Researcher: The target is a DUF4298 domain-containing protein from Thermoprotei, possibly just one domain of it, and the binder is a nanobody.

The target sequence is MVGTITISKRTLNSLVKFVKEEIKKLQSELVAIDEELALLETKYGISSDDFLRMLQGEREWDLPEGSEPDIVEWEALLEQKKRLEKELKELRELWRQLQDYNRS

The starting nanobody is QVKLEESGGGSVQTGGSLRLTCAASGRTASIIMMGWFRQAPGKEREFVSGILFITGGTGYADSVKGRFTISRDNAKNTVDLQMNSLKPEDTAIYYCAAIDEDSSGGSIEYTLYWGQGTQVTVSS

Predicted structure:
């Protein structure tokens, strides 16, 4: 459809609200992930950056035997964080453009 | 371009159920959101439900929460709206909408597409 100029402010505002609520959900999820990452970092005395370097062979492996369940969790949390950050960036851009359309 | 085709509308009695389907065709890979709006005679088009493809997150207007469910089928490139416990107040033309994202020009541009609508009539 060619975009219709008859879109009401009410219609546009409901889209803005919908996107904003999803942004809030993602922000809350990221806080929770960062808290779990901090627990792992504290437990092993190793930053998540250094953990990634060890996985990539860029740093000597320095985790003790028996840490395998935590390693699986750490990788999963970091993958989830990367995905959520990308999604949040995309939603913020959509939200910004919807707001700019409303002001035009 | 994106084309949207709605189906599943019709007439039912109060308390009945209908399932609407919106099928997207054309350049659908860049769609980031689909949803449903409705318009009763003499009223503005209002938001009913949406699903953000970016996250899978769903949203509903207060008047339909708990009665309507939106879902996406990636294999069929469709979005469905299951409407339960229908009321006469739900009588309207229901429009599918989609937001397409185009980043080919070095900046991100969004386009809103509409279907032609499908009539839902709920009798007392």
């Amino acid at each position: 459809m060619v975009g219709t100029i008859t879109i009401s402010k009410r219609t546009l505002n409901s889209l803005v609200k919908f996107v904003k609520e999803e942004i809030k959900k993602l922000q809350s999820e990221l806080v929770a992930i960062d808290e779990e990452l901090a627990l792992l970092e504290t437990k092993y005395g190793i930053s998540s950056d250094d953990f990634l370097r060890m996985l990539q062979g860029e740093r000597e492996w320095d985790l003790p035997e028996g840490s395998e369940p935590d390693i699986v969790e750490w990788e999963a949390l970091l993958e989830q964080k990367k995905r959520l950050e990308k999604e949040l960036k995309e939603l913020r851009e959509l939200w910004r453009q919807l707001q700019d359309y409303n002001r035009s | 371009q994106v084309k949207l085709e709605e189906s599943g509308g019709g007439s039912v009695q109060t308390g009945g159920s209908l399932r609407l389907t919106c099928a997207a065709s054309g350049r659908t890979a860049s769609i980031i959101m689909m949803g449903w709006f409705r318009q009763a005679p003499g009223k503005e088009r209002e938001f009913v439900s949406g699903i953000l493809f970016i996250t899978g997150g769903t949203g509903y207007a207060d008047s339909v929460k708990g009665r309507f469910t939106i879902s996406r089928d990636n294999a069929k490139n469709t979005v469905d709206l299951q409407m339960n416990s229908l009321k006469p107040e739900d009588t309207a033309i229901y429009y599918c909408a989609a937001i397409d994202e185009d980043s080919s020009g070095g900046s991100i541009e969004y386009t809103l597409y509409w279907g032609q609508g499908t009539q839902v009539t709920v009798s007392s």

Where does it sit?

Modeller: On a mostly helical site, where target residues such as L15, F18, L91 and L94 form a hydrophobic patch bordered by the glutamates E22, E87 and E90. All the structures and binding effects here are computed, and none is measured. Numbering runs sequentially along each chain, with no antibody scheme. Each mutant is compared with the reference, the best design so far.

Researcher: The binder's E109, in CDR3, only grazes target Q97. True or false: relative to the reference, E109Q is predicted to favor binding.

Modeller: False; predicted binding is unaffected. Q109 has no lasting contact with the target, so the charge here probably matters little. The starting design remains the reference.

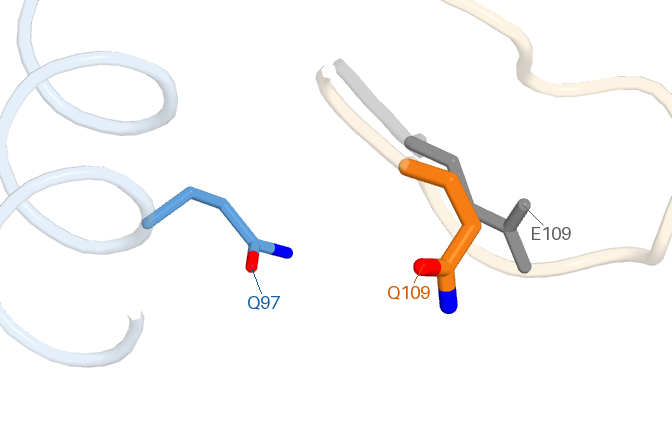
The binder's E109Q beside target Q97, with the old side chain gray, the new one orange and target residues blue. These views use one predicted model apiece and draw its polar contacts as dashes; the discussion ignores those that don't recur across predictions.

Researcher: In CDR2, G50 brushes target F18, while L52 packs against target F18, E22 and L91. Is predicted binding enhanced by G50I/L52I?

Modeller: No, it is greatly diminished. The mutant has no reliable bound structure, so there are no new contacts to read. Isoleucine may be too bulky for the glycine's place, or its branch near the backbone may fit poorly at 52. The mutations come together, so neither can be singled out.

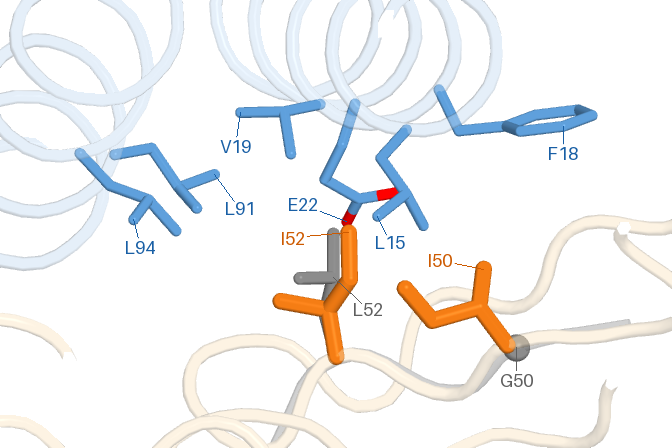
G50I/L52I with target L15, F18, V19, E22, L91 and L94.

Researcher: T55, also in CDR2, hydrogen-bonds to target E22 and packs against E22, L26, E87 and L91. Choose one label for T55K: beneficial, detrimental, or neutral.

Modeller: Detrimental, and the predicted loss is large. No dependable pose emerges. Lysine might seem a natural partner for those glutamates, but the likely problem is that a long, charged chain cannot replace a compact hydroxyl-bearing one tucked against leucines.

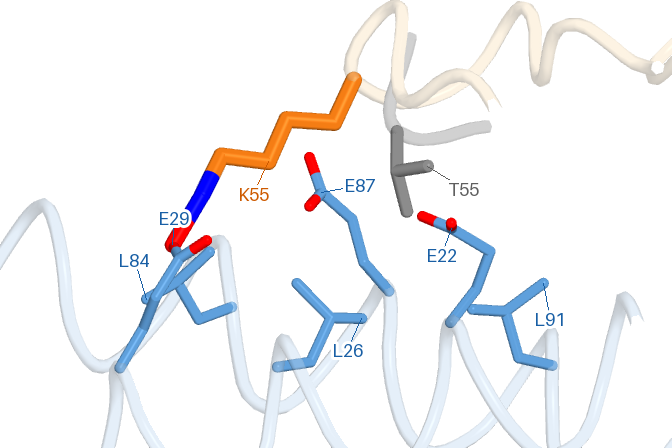
T55K with target E22, L26, E29, L84, E87 and L91.

Researcher: The binder's I51, in CDR2, has only a glancing contact with target F18. Assess whether I51F damages binding.

Modeller: It doesn't; predicted binding is stable. F51 makes just as little contact with F18, which suggests that extra bulk here does not reach the target. The reference is unchanged.

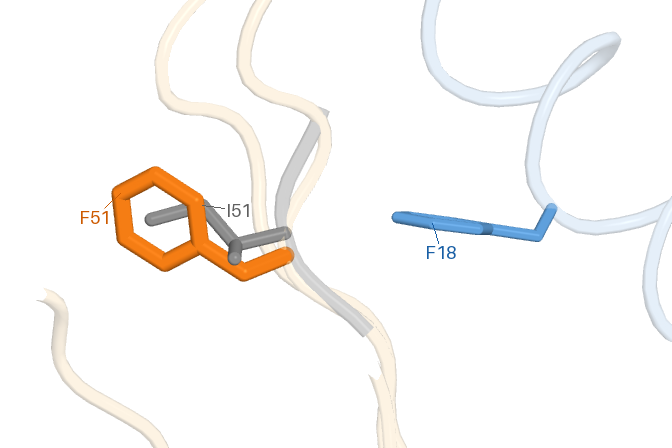
I51F near target F18.

Researcher: In CDR3, I99 skims target L94 and L112 rests on target I7. What is the expected binding outcome of I99L/L112W?

Modeller: Probably unchanged binding. L99 still only skims L94, while W112 reaches target L15 as well as I7. Elsewhere, the binder's L52 loses target L91, and its I108 loses a backbone hydrogen bond to target Q97. The gain and losses may cancel, and neither mutation is kept.

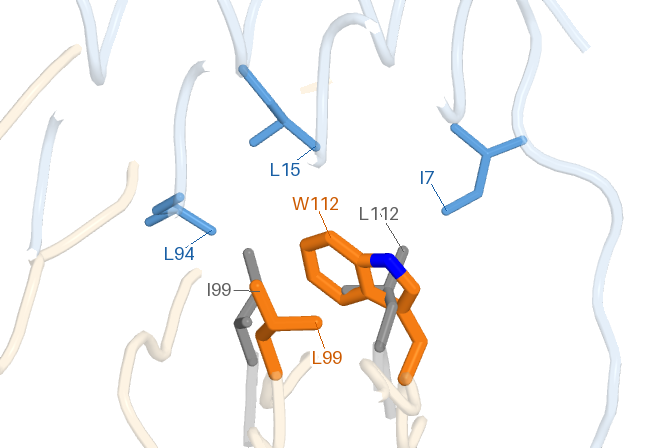
I99L/L112W with target I7, L15 and L94.

Researcher: I51 lies at the fringe of target F18, and T111, in CDR3, has no persistent target contact. Predict the outcome of I51L/T111L on complex formation.

Modeller: Complex formation is predicted to be favored. L51 still hardly meets F18, L111 just brushes target T4, and the binder's I108 stops packing on target E93. These contacts don't explain the gain, and neither mutation can be credited alone. Both are carried forward in the new reference.

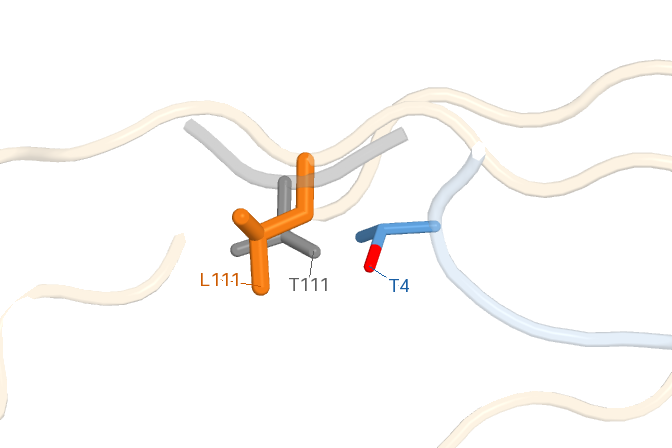
T111L near target T4.

Researcher: The binder's L52 sits against target F18, E22 and L91. True or false: relative to the new reference, L52F is predicted to favor binding.

Modeller: True. F52 keeps those partners and adds target V19. A broad aromatic ring plausibly fills this hydrophobic surface between the helices better than leucine does. The surroundings adjust too: the binder's E44 gains a hydrogen bond to target S8, its I99 packs on target L15, and its E101 comes close to target E90, a like charge. Some packing is lost, between binder I32 and target L94, binder I54 and target E87, and binder T55 and target E22. L52F joins the reference.

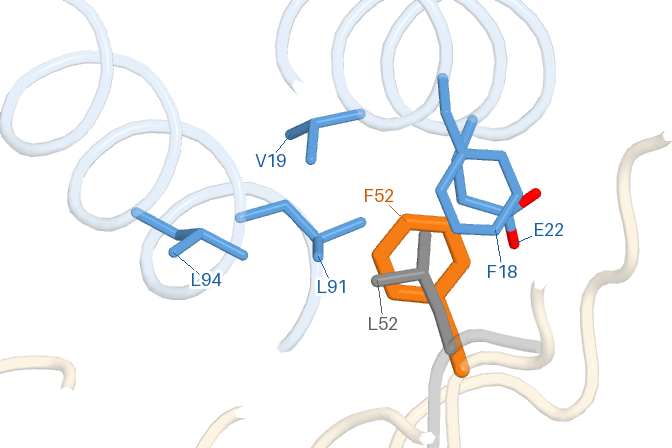
L52F with target F18, V19, E22, L91 and L94.

Researcher: So E101, in CDR3, now lies near target E90. Is predicted binding enhanced by E101R?

Modeller: Yes, enhanced. R101 packs against E90 and forms a salt bridge with it, and the binder's Y110 gains a hydrogen bond to the same glutamate. The likely reason is that repulsion between negative charges gives way to attraction. The reference now carries I51L/L52F/E101R/T111L.

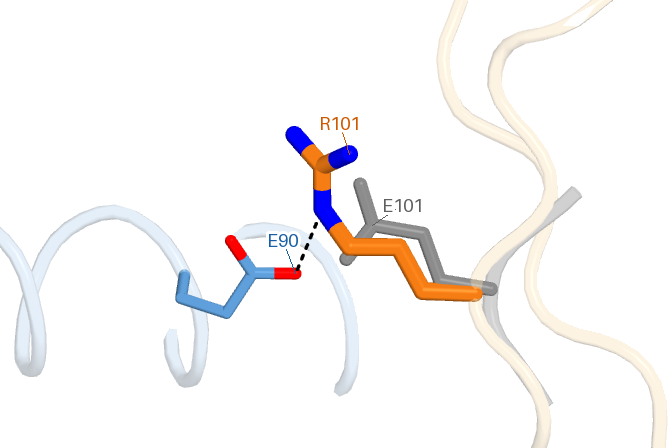
E101R beside target E90.

Researcher: L51 grazes target F18, while T55 hydrogen-bonds to target E22 and packs on L26 and E87. Choose one label for L51I/T55S: beneficial, detrimental, or neutral.

Modeller: Detrimental, according to the prediction. I51 grazes F18 much as leucine does. S55 keeps the hydrogen bond and the E87 contact but loses L26. The binder's I54 shifts from target E90 and L91 toward K86 and E87, and its I32 picks up target E90. That move away from hydrophobic partners may be the cost, though this mutant cannot show which mutation is responsible. The reference stands.

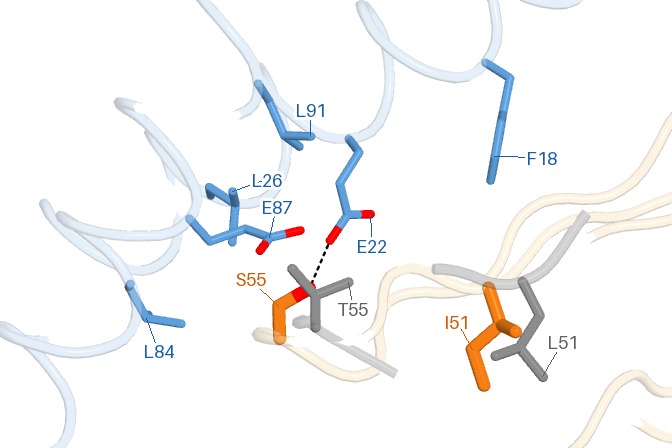
L51I/T55S with target F18, E22, L26, L84, E87 and L91.

Researcher: Starting again from T55, with its hydrogen bond to target E22 and its packing on L26 and E87, assess whether T55A alone damages binding.

Modeller: It does; predicted binding suffers. A55 has no hydroxyl for E22 and no longer reaches L26. It packs on E87 and bonds to it through the backbone, while the binder's I54 again trades target L91 for K86. Binder F52 also meets target E87, and binder F47 gains a backbone hydrogen bond to target S14, but these evidently don't compensate. Together with lysine's result, this suggests that 55 suits a small side chain able to hydrogen-bond to E22. Threonine stays.

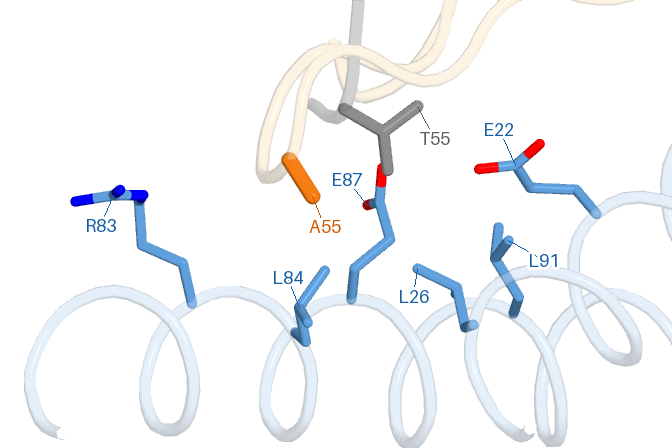
T55A with target E22, L26, R83, L84, E87 and L91.

Researcher: M33, in CDR1, packs against target L15 and F18, and T55 still meets target E22, L26 and E87. What is the expected binding outcome of M33A/T55S?

Modeller: Probably unchanged binding. A33 has no stable target contact, and the binder's L112 loses its packing on target M1. S55 keeps the bond to E22 and this time holds L26 while giving up E87. So serine can be tolerated at 55, and the earlier loss with L51I may owe something to position 51 or to the combination. Methionine's packing appears dispensable, at least alongside T55S. Neither mutation is adopted.

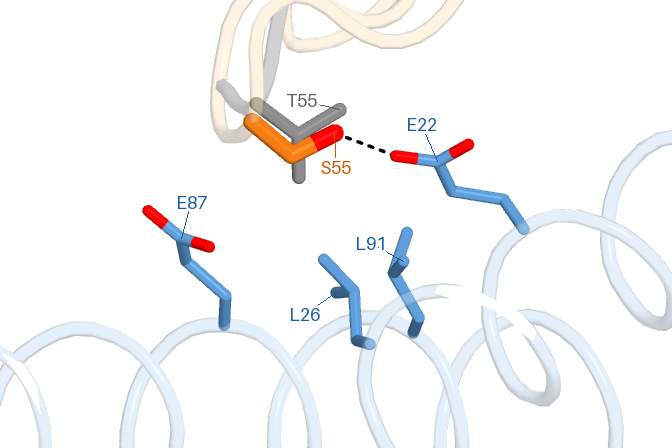
T55S with target E22, L26, E87 and L91.

Researcher: I32, in CDR1, now makes only faint contact with target L94. Predict the outcome of I32V on complex formation.

Modeller: It is predicted to leave complex formation unaffected. V32 brushes target E90 instead. The binder's I99 loses target L15, and its L112 exchanges target M1 for target Y101. Position 32 seems too peripheral for a methyl group to matter, and the reference keeps isoleucine.

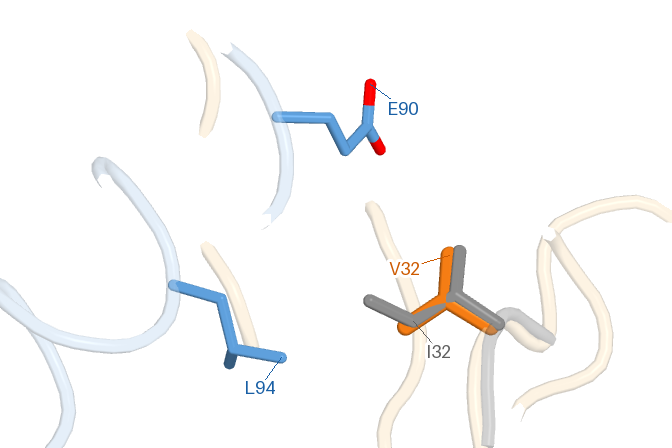
I32V with target E90 and L94.

Researcher: I108, in CDR3, makes a backbone hydrogen bond to target Q97. True or false: relative to the reference, I108T is predicted to favor binding.

Modeller: False; predicted binding is unaffected. T108 makes the same bond, presumably because a main-chain contact depends little on the side chain. The binder's R101 loses its packing on target E90, though not its salt bridge. The mutation is not kept.

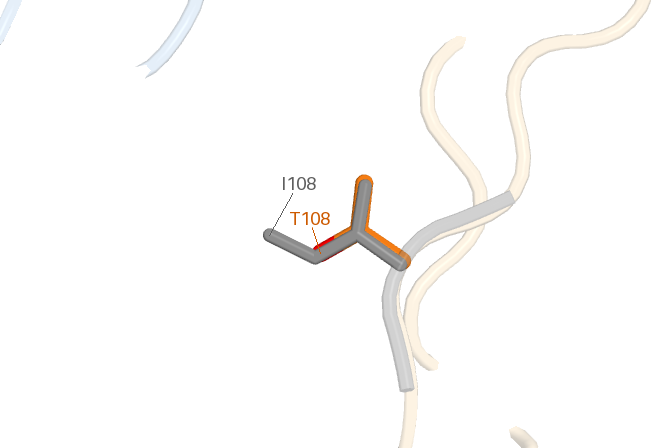
I108T, with no target residue near enough to be drawn.

Researcher: T58, in CDR2, has a backbone hydrogen bond to target K25. Is predicted binding enhanced by T58V?

Modeller: No, essentially unaltered. Valine has nearly threonine's shape and preserves that bond. The hydroxyl at 58 therefore appears unimportant, in contrast to the one at 55. The reference holds.

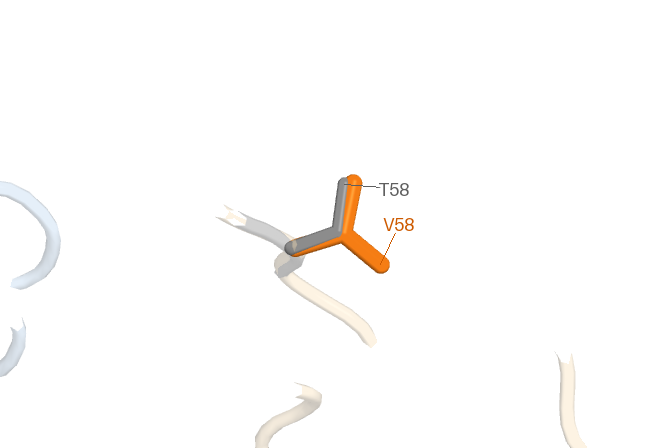
T58V, with no target residue within drawing range.

Researcher: D102, in CDR3, makes no consistent contact with the target. Choose one label for D102I: beneficial, detrimental, or neutral.

Modeller: Neutral, as predicted. I102 finds no partner either. Removing a negative charge seems to help next door at 101 because that residue faces target E90, whereas 102 has no such neighbor. Aspartate stays.

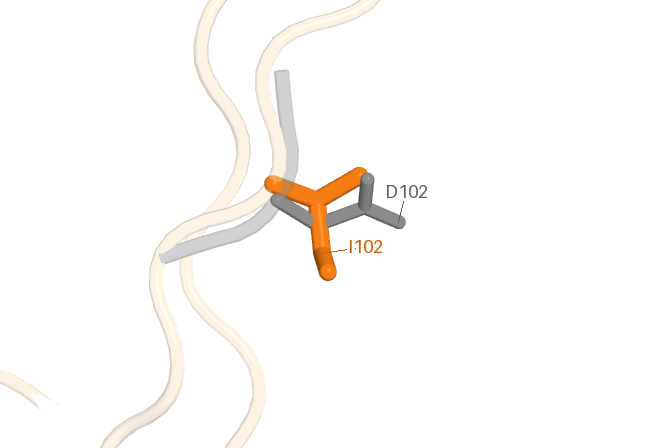
D102I, with no target residue close enough to show.

Researcher: The binder's I32 skims target L94, and its I108 bonds through the backbone to target Q97. Assess whether the combination I32V/I108T damages binding.

Modeller: It doesn't; predicted binding is stable. V32 lightly touches target E90 and L94, and T108 retains its bond. The binder's L112 gains target Y101, while its R101 again loses packing on target E90. Mutations that are neutral separately are neutral together here, and the reference is unchanged.

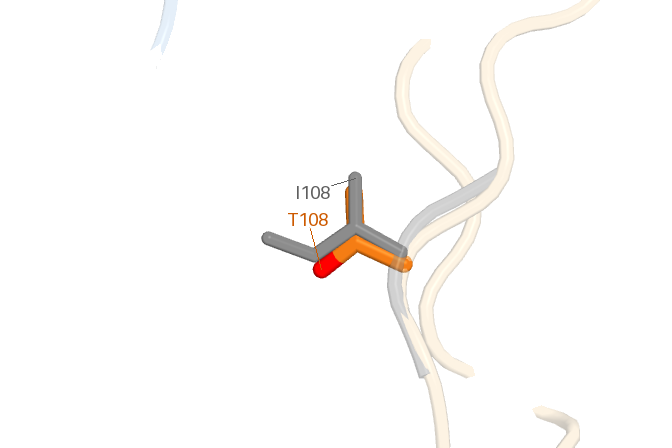
I108T, which has no target residue near enough to appear.

Researcher: Which design is best overall?

Modeller: The one carrying I51L/L52F/E101R/T111L. It is predicted to bind far better than the start, and its modelled interface is confident.

Its sequence is QVKLEESGGGSVQTGGSLRLTCAASGRTASIIMMGWFRQAPGKEREFVSGLFFITGGTGYADSVKGRFTISRDNAKNTVDLQMNSLKPEDTAIYYCAAIDRDSSGGSIEYLLYWGQGTQVTVSS

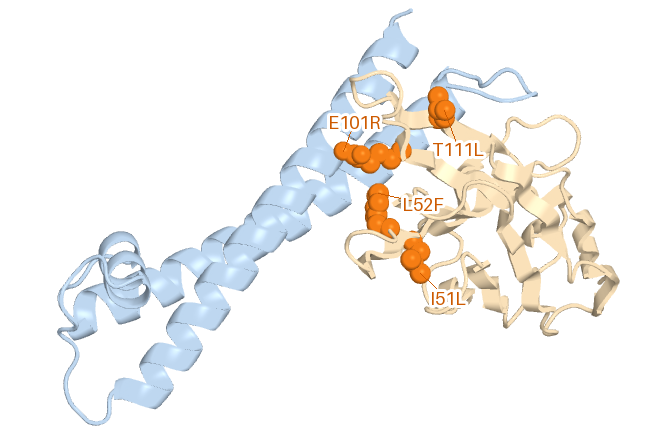
The whole final complex, with the target pale blue, the binder pale orange and side chains that differ from the start as orange spheres.

Researcher: What does this target want from a binder?

Modeller: The predictions favor an aromatic ring at binder position 52, against target F18, V19, E22 and L91. They favor arginine at 101 to pair with target E90, and a small hydroxyl-bearing residue at 55 for target E22, with threonine the safer choice. The leucines at 51 and 111 help as a pair, for unclear reasons.

Around these, the binder's I54 packs on target L91, its I99 on L15 and L94, and its Y110 along E90, E93, L94 and Q97. In the framework, F37, F47 and W114 cover target L15, F18 and I7 respectively, and E44 forms a salt bridge with target R10. Most of these supporting positions are not varied, so their preferences remain open.

The substitutions tried at binder positions 32, 58, 102, 108 and 109, which are peripheral or make contact through the backbone, change little. The predictions argue against lysine or alanine at 55, against the pairs G50I/L52I and L51I/T55S, and against leaving a negative charge facing target E90.